# Shaping a minibinder against an Amborella glycosyltransferase domain protein

Our starting design is a 71-residue minibinder that rests a helix and a strand against a UDP-glycosyltransferase domain-containing protein from Amborella trichopoda.

Target: MEEKSAAELSGYKNHQLLFPPPFQGHINSMVQLAHILHNRGFLITIVHTDYNAPHLEPRSRFIVEPICCGLSNQEAQSMDIVELIFTLNKKCERPFRALLEDLQSRKGGFPVSCLITDAVLYFTQDVAEELGIMRMVLRTSSLTSNLVFEAFPVLREKGYLGGGERSKTGT

Starting binder: MKKRVRSRIYVDDDDDDFSEDDLTPEELELFEVQVEAALELLKNRGLDHVTFEFQLKSGSTLVVTYENVDD

Here is the predicted structure of the unmutated complex.
């Protein structure tokens, strides 16, 4: 595990942790957000699962923390999207909680101030709440990243999505 | 020929207008950072819209949406 020096850490405004779900459109959007925030002076940790891990540039200034969810590509291929989302949430909770607890207690470290994730990783809500970490959900629309359409009613029913009415589609 | 950006900022589940007084100092600092980052993301990524949903300590959800619109 690579460590940043105390002098290097003291130059950052705060520490933001981004956890995209393992879908390429979501990963791409979170990585772009990570670059924007890092350029604005924030320490960035990107968490990703061992399933469908992102291709990050070796020169990235992000801290990269893989977590082991234990989901093989073969298992995932046999699942529909709803099953995949439920399985990810079940398998990621314990390793993600352990990572956050370690990051928050690390001597000489820089505790995470904010978690940025997607609504489909709903397990993170309880984890962030219990650890006192602010949580934000990023939603973007691109034609290719939307979705989890099949899971959308379930996520809304469970209260993990913001409920605003769709205002107009152009009139 | 230019698109403009439409913003919508509201608190979900309430009819109340958004006020910065509804945010703790910590929430306000992060809100300002994330608003600027969201605008840059919208511009640099070629997306149709970007939404942040921020769960406030009050229990309400602050929703910030930026869209590219024609006009």
């Amino acid at each position: 595990m690579e460590e940043k020096s105390a002098a290097e850490l003291s130059g950052y405004k705060n520490h933001q942790l981004l956890f995209p779900p393992p879908f390429q459109g979501h990963i791409n959007s979170m990585v772009q957000l990570a670059h924007i925030l890092h350029n604005r002076g924030f320490l960035i940790t990107i968490v990703h699962t061992d399933y469908n891990a992102p291709h990050l540039e070796p020169r990235s200034r992000f801290i990269v923390e893989p977590i082991c969810c234990g989901l093989s590509n073969q298992e995932a291929q046999s699942m529909d999207i709803v099953e995949l989302i439920f399985t990810l949430n079940k398998k990621c909770e314990r390793p993600f909680r352990a990572l956050l607890e370690d990051l928050q207690s690390r001597k000489g470290g820089f505790p995470v101030s904010c978690l940025i994730t997607d609504a489909v990783l709903y397990f993170t809500q309880d984890v962030a709440e219990e650890l006192g970490i602010m949580r934000m959900v990023l939603r973007t629309s691109s034609l290719t990243s939307n979705l989890v359409f099949e899971a959308f009613p379930v996520l809304r029913e469970k209260g993990y999505l913001g409920g605003g009415e769709r205002s107009k589609t152009g009139t | 020929m230019k698109k403009r950006v439409r913003s919508r900022i509201y608190v979900d589940d309430d009819d109340d207008d958004f006020s910065e007084d509804d945010l703790t100092p910590e929430e306000l600092e992060l809100f300002e950072v994330q608003v600027e980052a969201a605008l840059e993301l919208l511009k640099n990524r070629g997306l149709d819209h970007v939404t942040f949903e921020f769960q406030l300590k009050s229990g309400s959800t602050l929703v910030v949406t930026y869209e590219n619109v024609d006009d």

The binder's first helix lies across the target's Ile36, Leu37, Phe42, Met134, Met136 and Leu138. Its second strand pairs, backbone to backbone, with the target's strand from Val137 to Ser141. Every structure here is computed, and every verdict on binding comes from a prediction about the interface, not a measurement. We make each design from the running best and compare it with that.

## p.Glu27Ala and p.Leu41Ile

Our first design ranks far worse. In the starting helix, Glu27 leans on target Met134, and Leu41 nestles among target Gln32, Ile36 and Leu138. Shortening one and moving the other's branch point may spoil that fit, but the model cannot place this binder reliably.

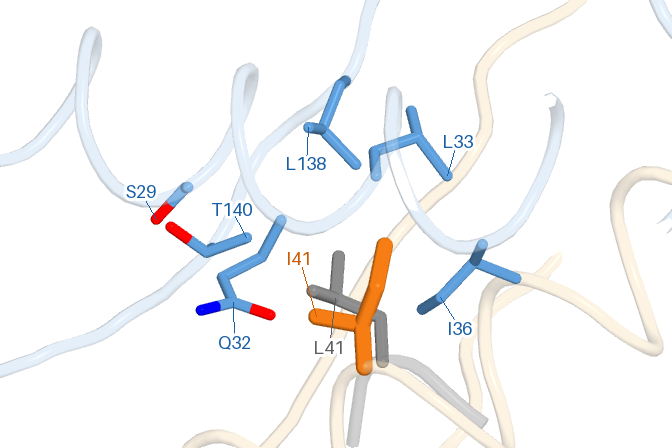
p.Leu41Ile laid onto the earlier pose near target Gln32, Ile36 and Leu138, with the old side chain gray, the new orange and target residues blue. Each close-up shows one of several predicted models, with close polar atoms joined by dashes; some don't hold up in repeat predictions, and the text doesn't count them.

## p.Leu30Val, p.Glu40Arg and p.Arg45Leu

Predicted affinity is lower. On the helix, the shorter Val30 no longer reaches target Cys114, and Arg40 replaces a salt bridge to the target's own Arg40 with a like charge. Loop residue Leu45 trades target Asn28 for Ser29. Either helix change could plausibly be costly.

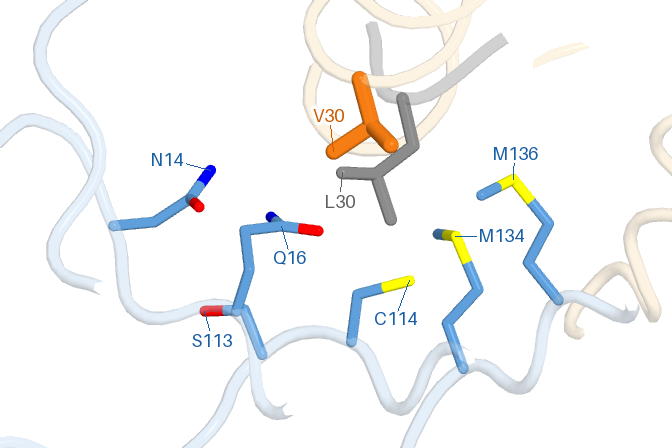
p.Leu30Val beside target Cys114 and Met134.

## p.His49Glu and p.Phe52Tyr

These strand mutations leave the ranking about the same. Glu49 keeps the backbone hydrogen bond to target Ser141 but loses histidine's side-chain contacts. Tyr52 holds target Leu33 and Leu138 and adds Met136.

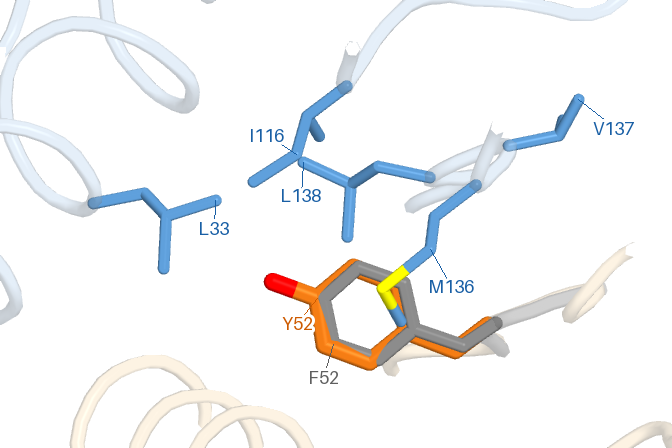
p.Phe52Tyr among target Leu33, Met136 and Leu138.

## p.Asp12Glu, p.His49Arg and p.Glu53Asp

Predicted binding is essentially unchanged. Glu12, in a loop, lets go of target Gly163, and Arg49 keeps only its backbone bond to target Ser141. Asp53 gains a salt bridge to target Arg139, so gains and losses may cancel.

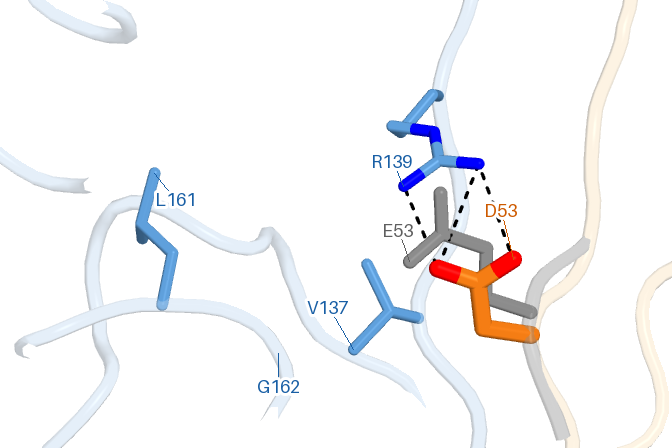
p.Glu53Asp near target Val137 and Arg139.

## p.Arg6Tyr, p.Asp12Leu and p.Leu47Ala

By the model, this design is far less likely to bind. Arg6, on the first strand, has no lasting contact to lose, but Asp12 hydrogen-bonds to target Gly163 and loop residue Leu47 covers target Thr140. Without a trustworthy new pose, the cause stays open.

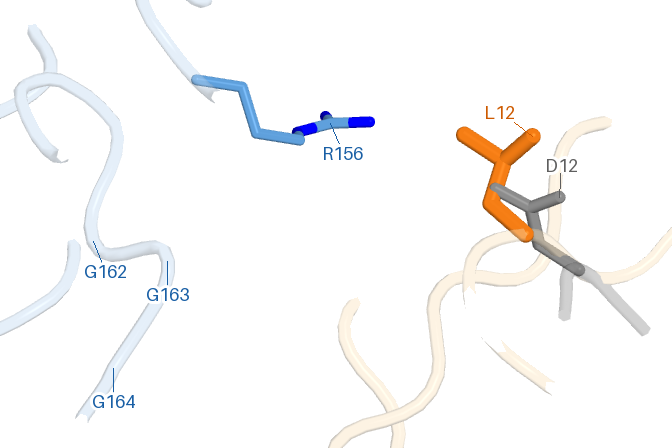
p.Asp12Leu near target Gly162, Gly163 and Gly164.

## p.Phe52Tyr and p.Glu53Asp

Together, these are expected to hurt. Tyr52 again adds target Met136, and Asp53 again pairs with target Arg139. Each has appeared in a neutral design, and the added contacts do not explain the decline.

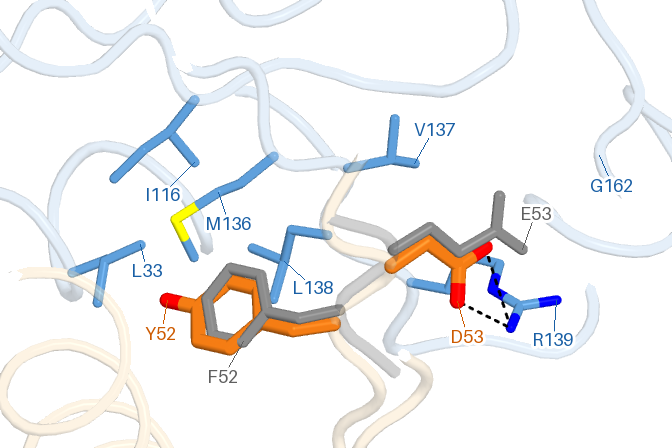
p.Phe52Tyr and p.Glu53Asp along target Met136, Leu138 and Arg139.

## p.Tyr10Lys, p.Leu47Glu and p.Phe52Tyr

The design is predicted to bind more weakly. Lys10 loses a faint contact with target Gly164, Glu47 only grazes target Thr140, and Tyr52 leaves target Leu33. His49 also loses its backbone bond to target Ser141, suggesting that a charge at 47 may loosen this end of the strand.

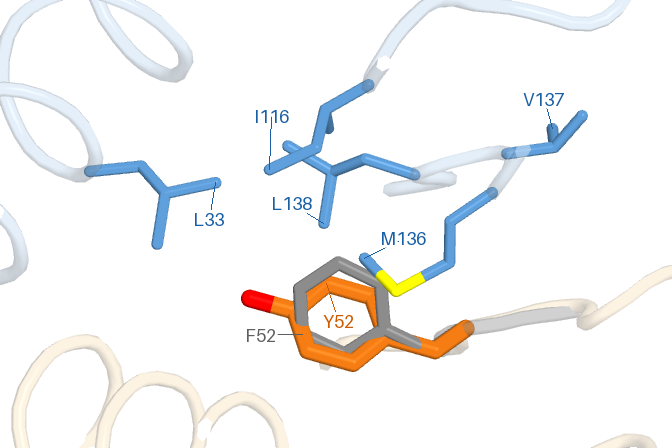
p.Phe52Tyr near target Leu33, Met136 and Leu138.

## p.Asp12Arg and p.Leu28Arg

This pair ranks better and becomes the running best. Arg12 gives up the hydrogen bond to target Gly163 and merely brushes target Leu161, while helix position 28 makes no lasting contact before or after. The contacts offer no explanation for the gain.

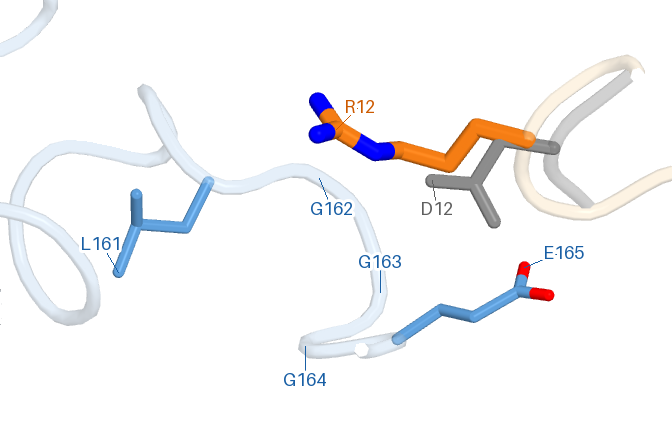
p.Asp12Arg beside target Leu161 and Gly163.

## p.Leu41Tyr and p.Phe52Val

Predicted affinity is far lower. Leu41 and Phe52 converge on target Leu138 from helix and strand. Enlarging one and shrinking the other may disrupt this shared hydrophobic patch, although the new pose is too uncertain to tell.

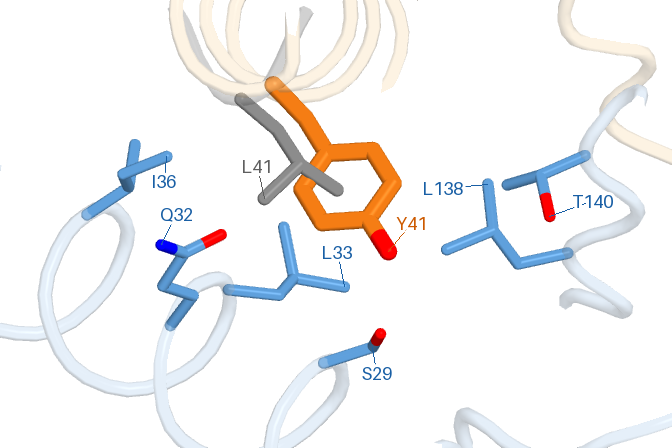
p.Leu41Tyr near target Gln32, Ile36 and Leu138.

## p.Leu30Met, p.Arg45His and p.Leu47Tyr

The model predicts tighter binding, and we carry all three forward. Met30 preserves the contacts with target Cys114 and Met134, and His45 stays against target Gln32. Tyr47 keeps target Thr140, reaches Ser29 and hydrogen-bonds to Gln32. A ring with a polar tip plausibly suits this polar edge, though its contribution is not isolated.

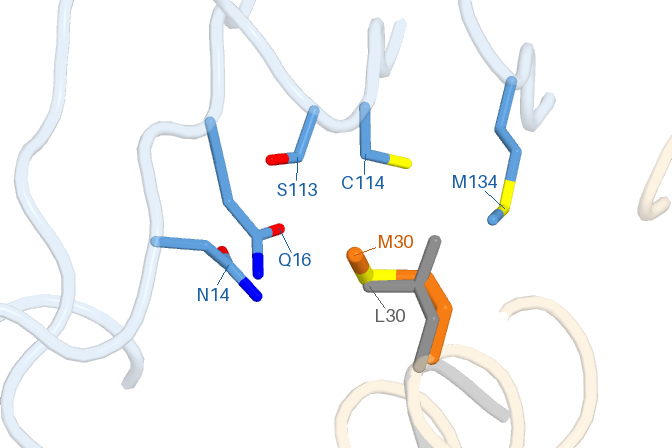
p.Leu30Met against target Cys114 and Met134.

## p.Glu26Arg and p.Glu53Lys

These charge reversals rank far worse. In the running best, Glu53 forms a salt bridge with target Arg139; Lys53 cannot, and neighboring Gln55 loses its backbone pairing with target Arg135. Helix residue Arg26 gains a hydrogen bond to target Ser113, apparently too little to offset a weakened strand.

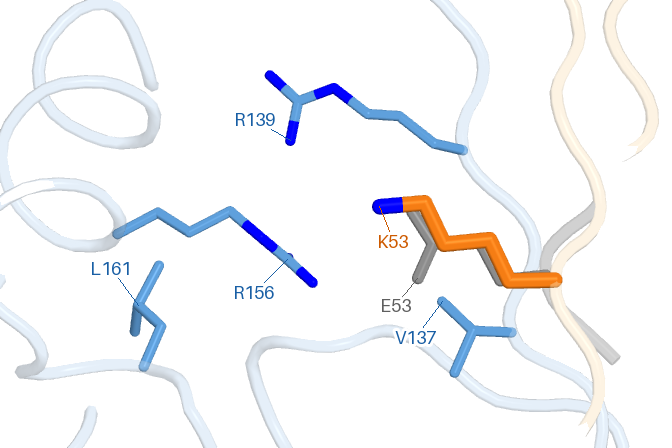
p.Glu53Lys near target Val137 and Arg139.

## p.Glu26Gln, p.Glu40Arg and p.Phe52Tyr

Binding is predicted to be much weaker. Gln26 leaves target Met134, position 40 forfeits its salt bridge to target Arg40, and Tyr52 loses target Leu33. The pose shifts and Leu41 parts from target Leu138, so the disturbance spreads beyond the mutated sites.

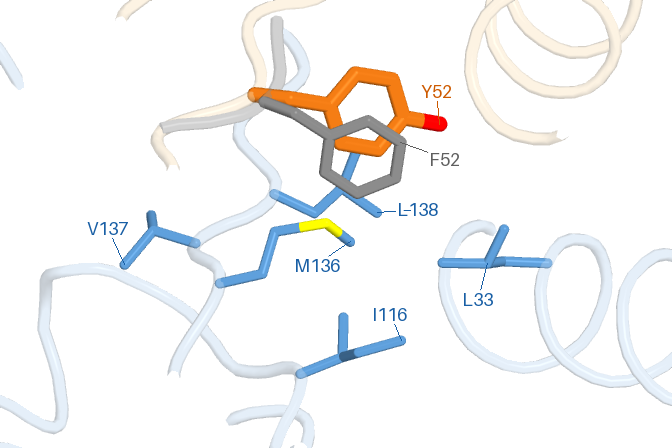
p.Phe52Tyr by target Leu33, Met136 and Leu138.

## p.Arg12Ala and p.Glu40Asp

This design is less likely to bind, by the model. Ala12 removes a like charge near target Arg139, and Asp40 retains the salt bridge to target Arg40. Yet Phe52 slips off target Leu33 and Leu138. Charge alone seems insufficient, and glutamate's extra length may matter.

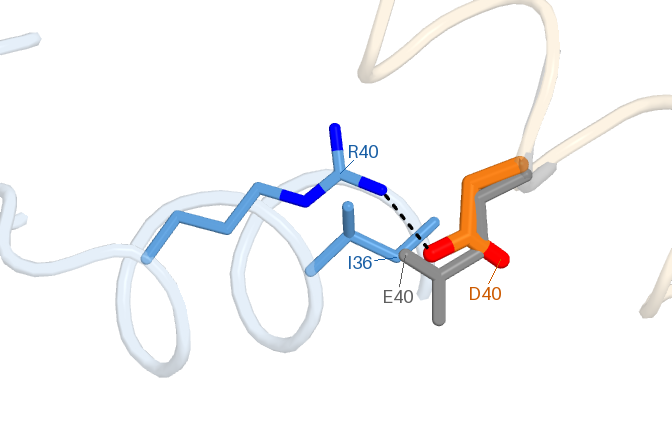
p.Glu40Asp beside target Ile36 and Arg40.

## p.Ala37Trp and p.His49Thr

The ranking is worse. Where the helix's small Ala37 touches target Leu37, tryptophan reaches target Leu33, Ile116, Met136 and Leu138. But the binder shifts: Thr49 loses target Ser141, Val33 leaves target Phe42, and Gln34 drops its hydrogen bond to target Gln16. The bulky ring may win contacts by displacing others.

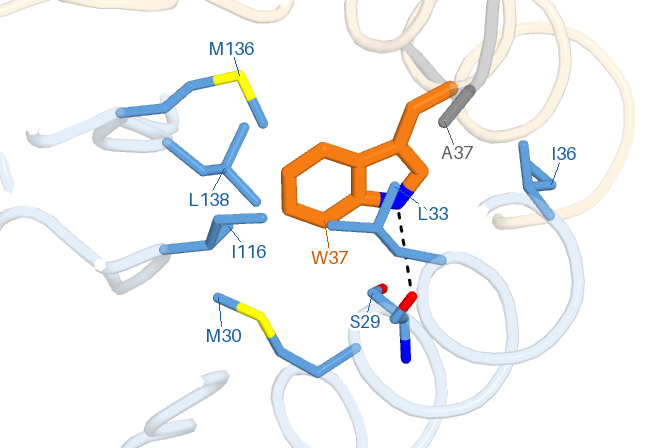
p.Ala37Trp among target Leu33, Ile116 and Leu138, with the old binder laid onto the new pose.

## p.Glu36Lys, p.Glu40Tyr and p.Asp48Tyr

We get a lower predicted affinity. Lys36 and Tyr40 remove the helix's hydrogen bond and salt bridge to target Arg40, while Tyr48 preserves the strand's backbone bond to target Ser141. Losing the acids facing that arginine is the likeliest cause.

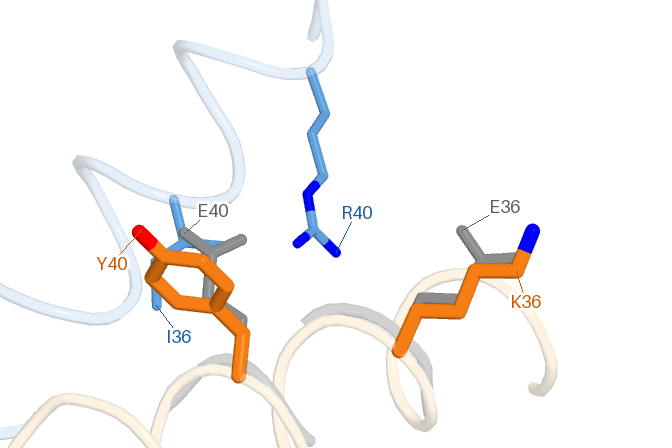
p.Glu36Lys and p.Glu40Tyr facing target Ile36 and Arg40.

## p.His49Glu and p.Gln55Asp

These mutations are expected to help, and both join the running best. Each keeps its backbone pairing, and Asp55 adds a salt bridge to target Arg135. Since Glu49 appeared earlier in a neutral design, that bridge is the more plausible reason, though not a proven one.

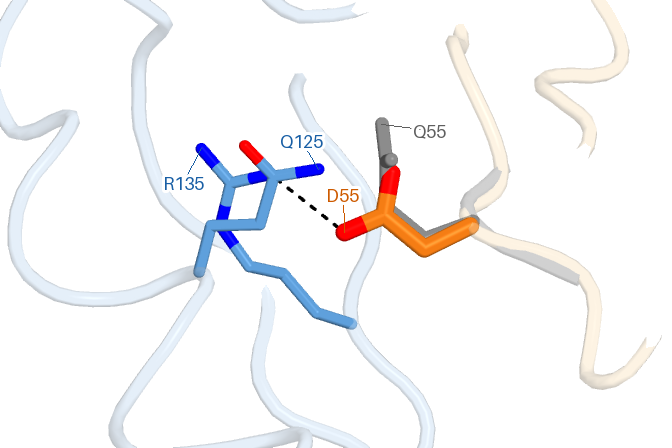
p.Gln55Asp near target Gln125 and Arg135.

## p.Glu29Phe, p.Phe31Tyr and p.Phe54Met

This design ranks better, so we keep all three. On the helix, Phe29 makes a new contact with target Phe42, and Tyr31 skims target Met136. On the strand, flexible Met54 spans target Met134 and Met136. This added hydrophobic cover may outweigh Phe52 losing its contacts with target Leu33, Met136 and Leu138.

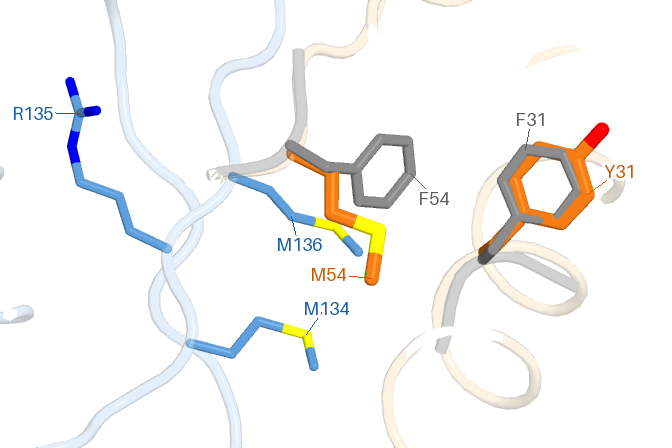
p.Phe54Met and p.Phe31Tyr near target Met134 and Met136.

## p.Met30Asn and p.Thr51Ser

Predicted affinity holds about level, and the running best stands. Asn30 keeps target Met134 but loses target Gln16 and Cys114. Ser51 retains its strand pairing and adds a hydrogen bond to target Arg139, perhaps compensating.

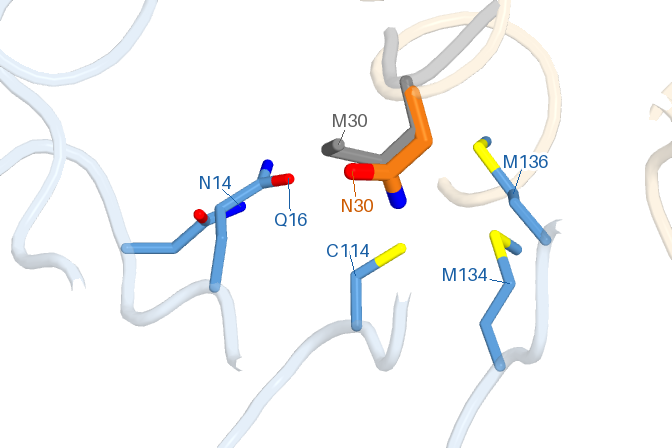
p.Met30Asn near target Gln16, Cys114 and Met134.

## What this target asks of a binder

Our overall best is the design that introduces p.Glu29Phe, p.Phe31Tyr and p.Phe54Met. It also carries p.Asp12Arg, p.Leu28Arg, p.Leu30Met, p.Arg45His, p.Leu47Tyr, p.His49Glu and p.Gln55Asp. It ranks far better than the start, with a confidently predicted interface.

Final binder: MKKRVRSRIYVRDDDDDFSEDDLTPEERFMYEVQVEAALELLKNHGYDEVTFEMDLKSGSTLVVTYENVDD

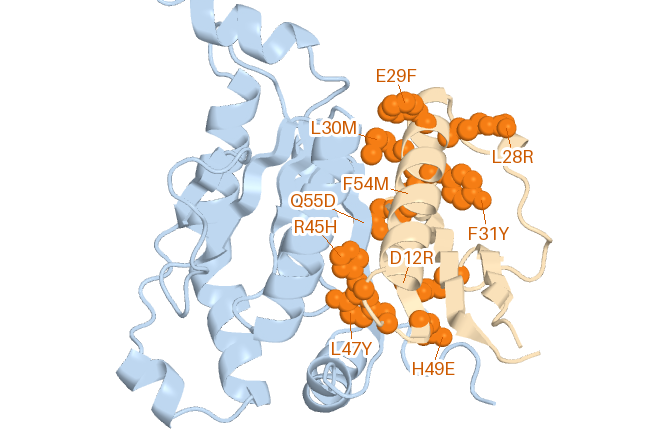
The final complex, with the target pale blue, the binder pale orange and side chains that differ from the start as orange spheres.

The predictions favor a binder strand, residues 48 to 55, paired with the target's Arg135 to Ser141, and acids facing the target's arginines: Glu40 for Arg40, Glu53 for Arg139 and Asp55 for Arg135. They favor hydrophobic side chains alongside, with Phe29 and Val33 on target Phe42, Met30 and Met54 on target Met134, and Leu41 between target Ile36 and Leu138. At the polar edge, Gln34 and Tyr47 supply hydrogen bonds to target Gln16 and Gln32. Position 49 appears tolerant when its backbone pairing survives.

The predictions disfavor positive charge at binder positions 40 and 53, bulk at 37, replacing Leu41, and shortening or charging 47. No design with Tyr52 ranks better. Because these mutations all come in groups, each preference is an inference, and extra contacts alone do not guarantee a better prediction.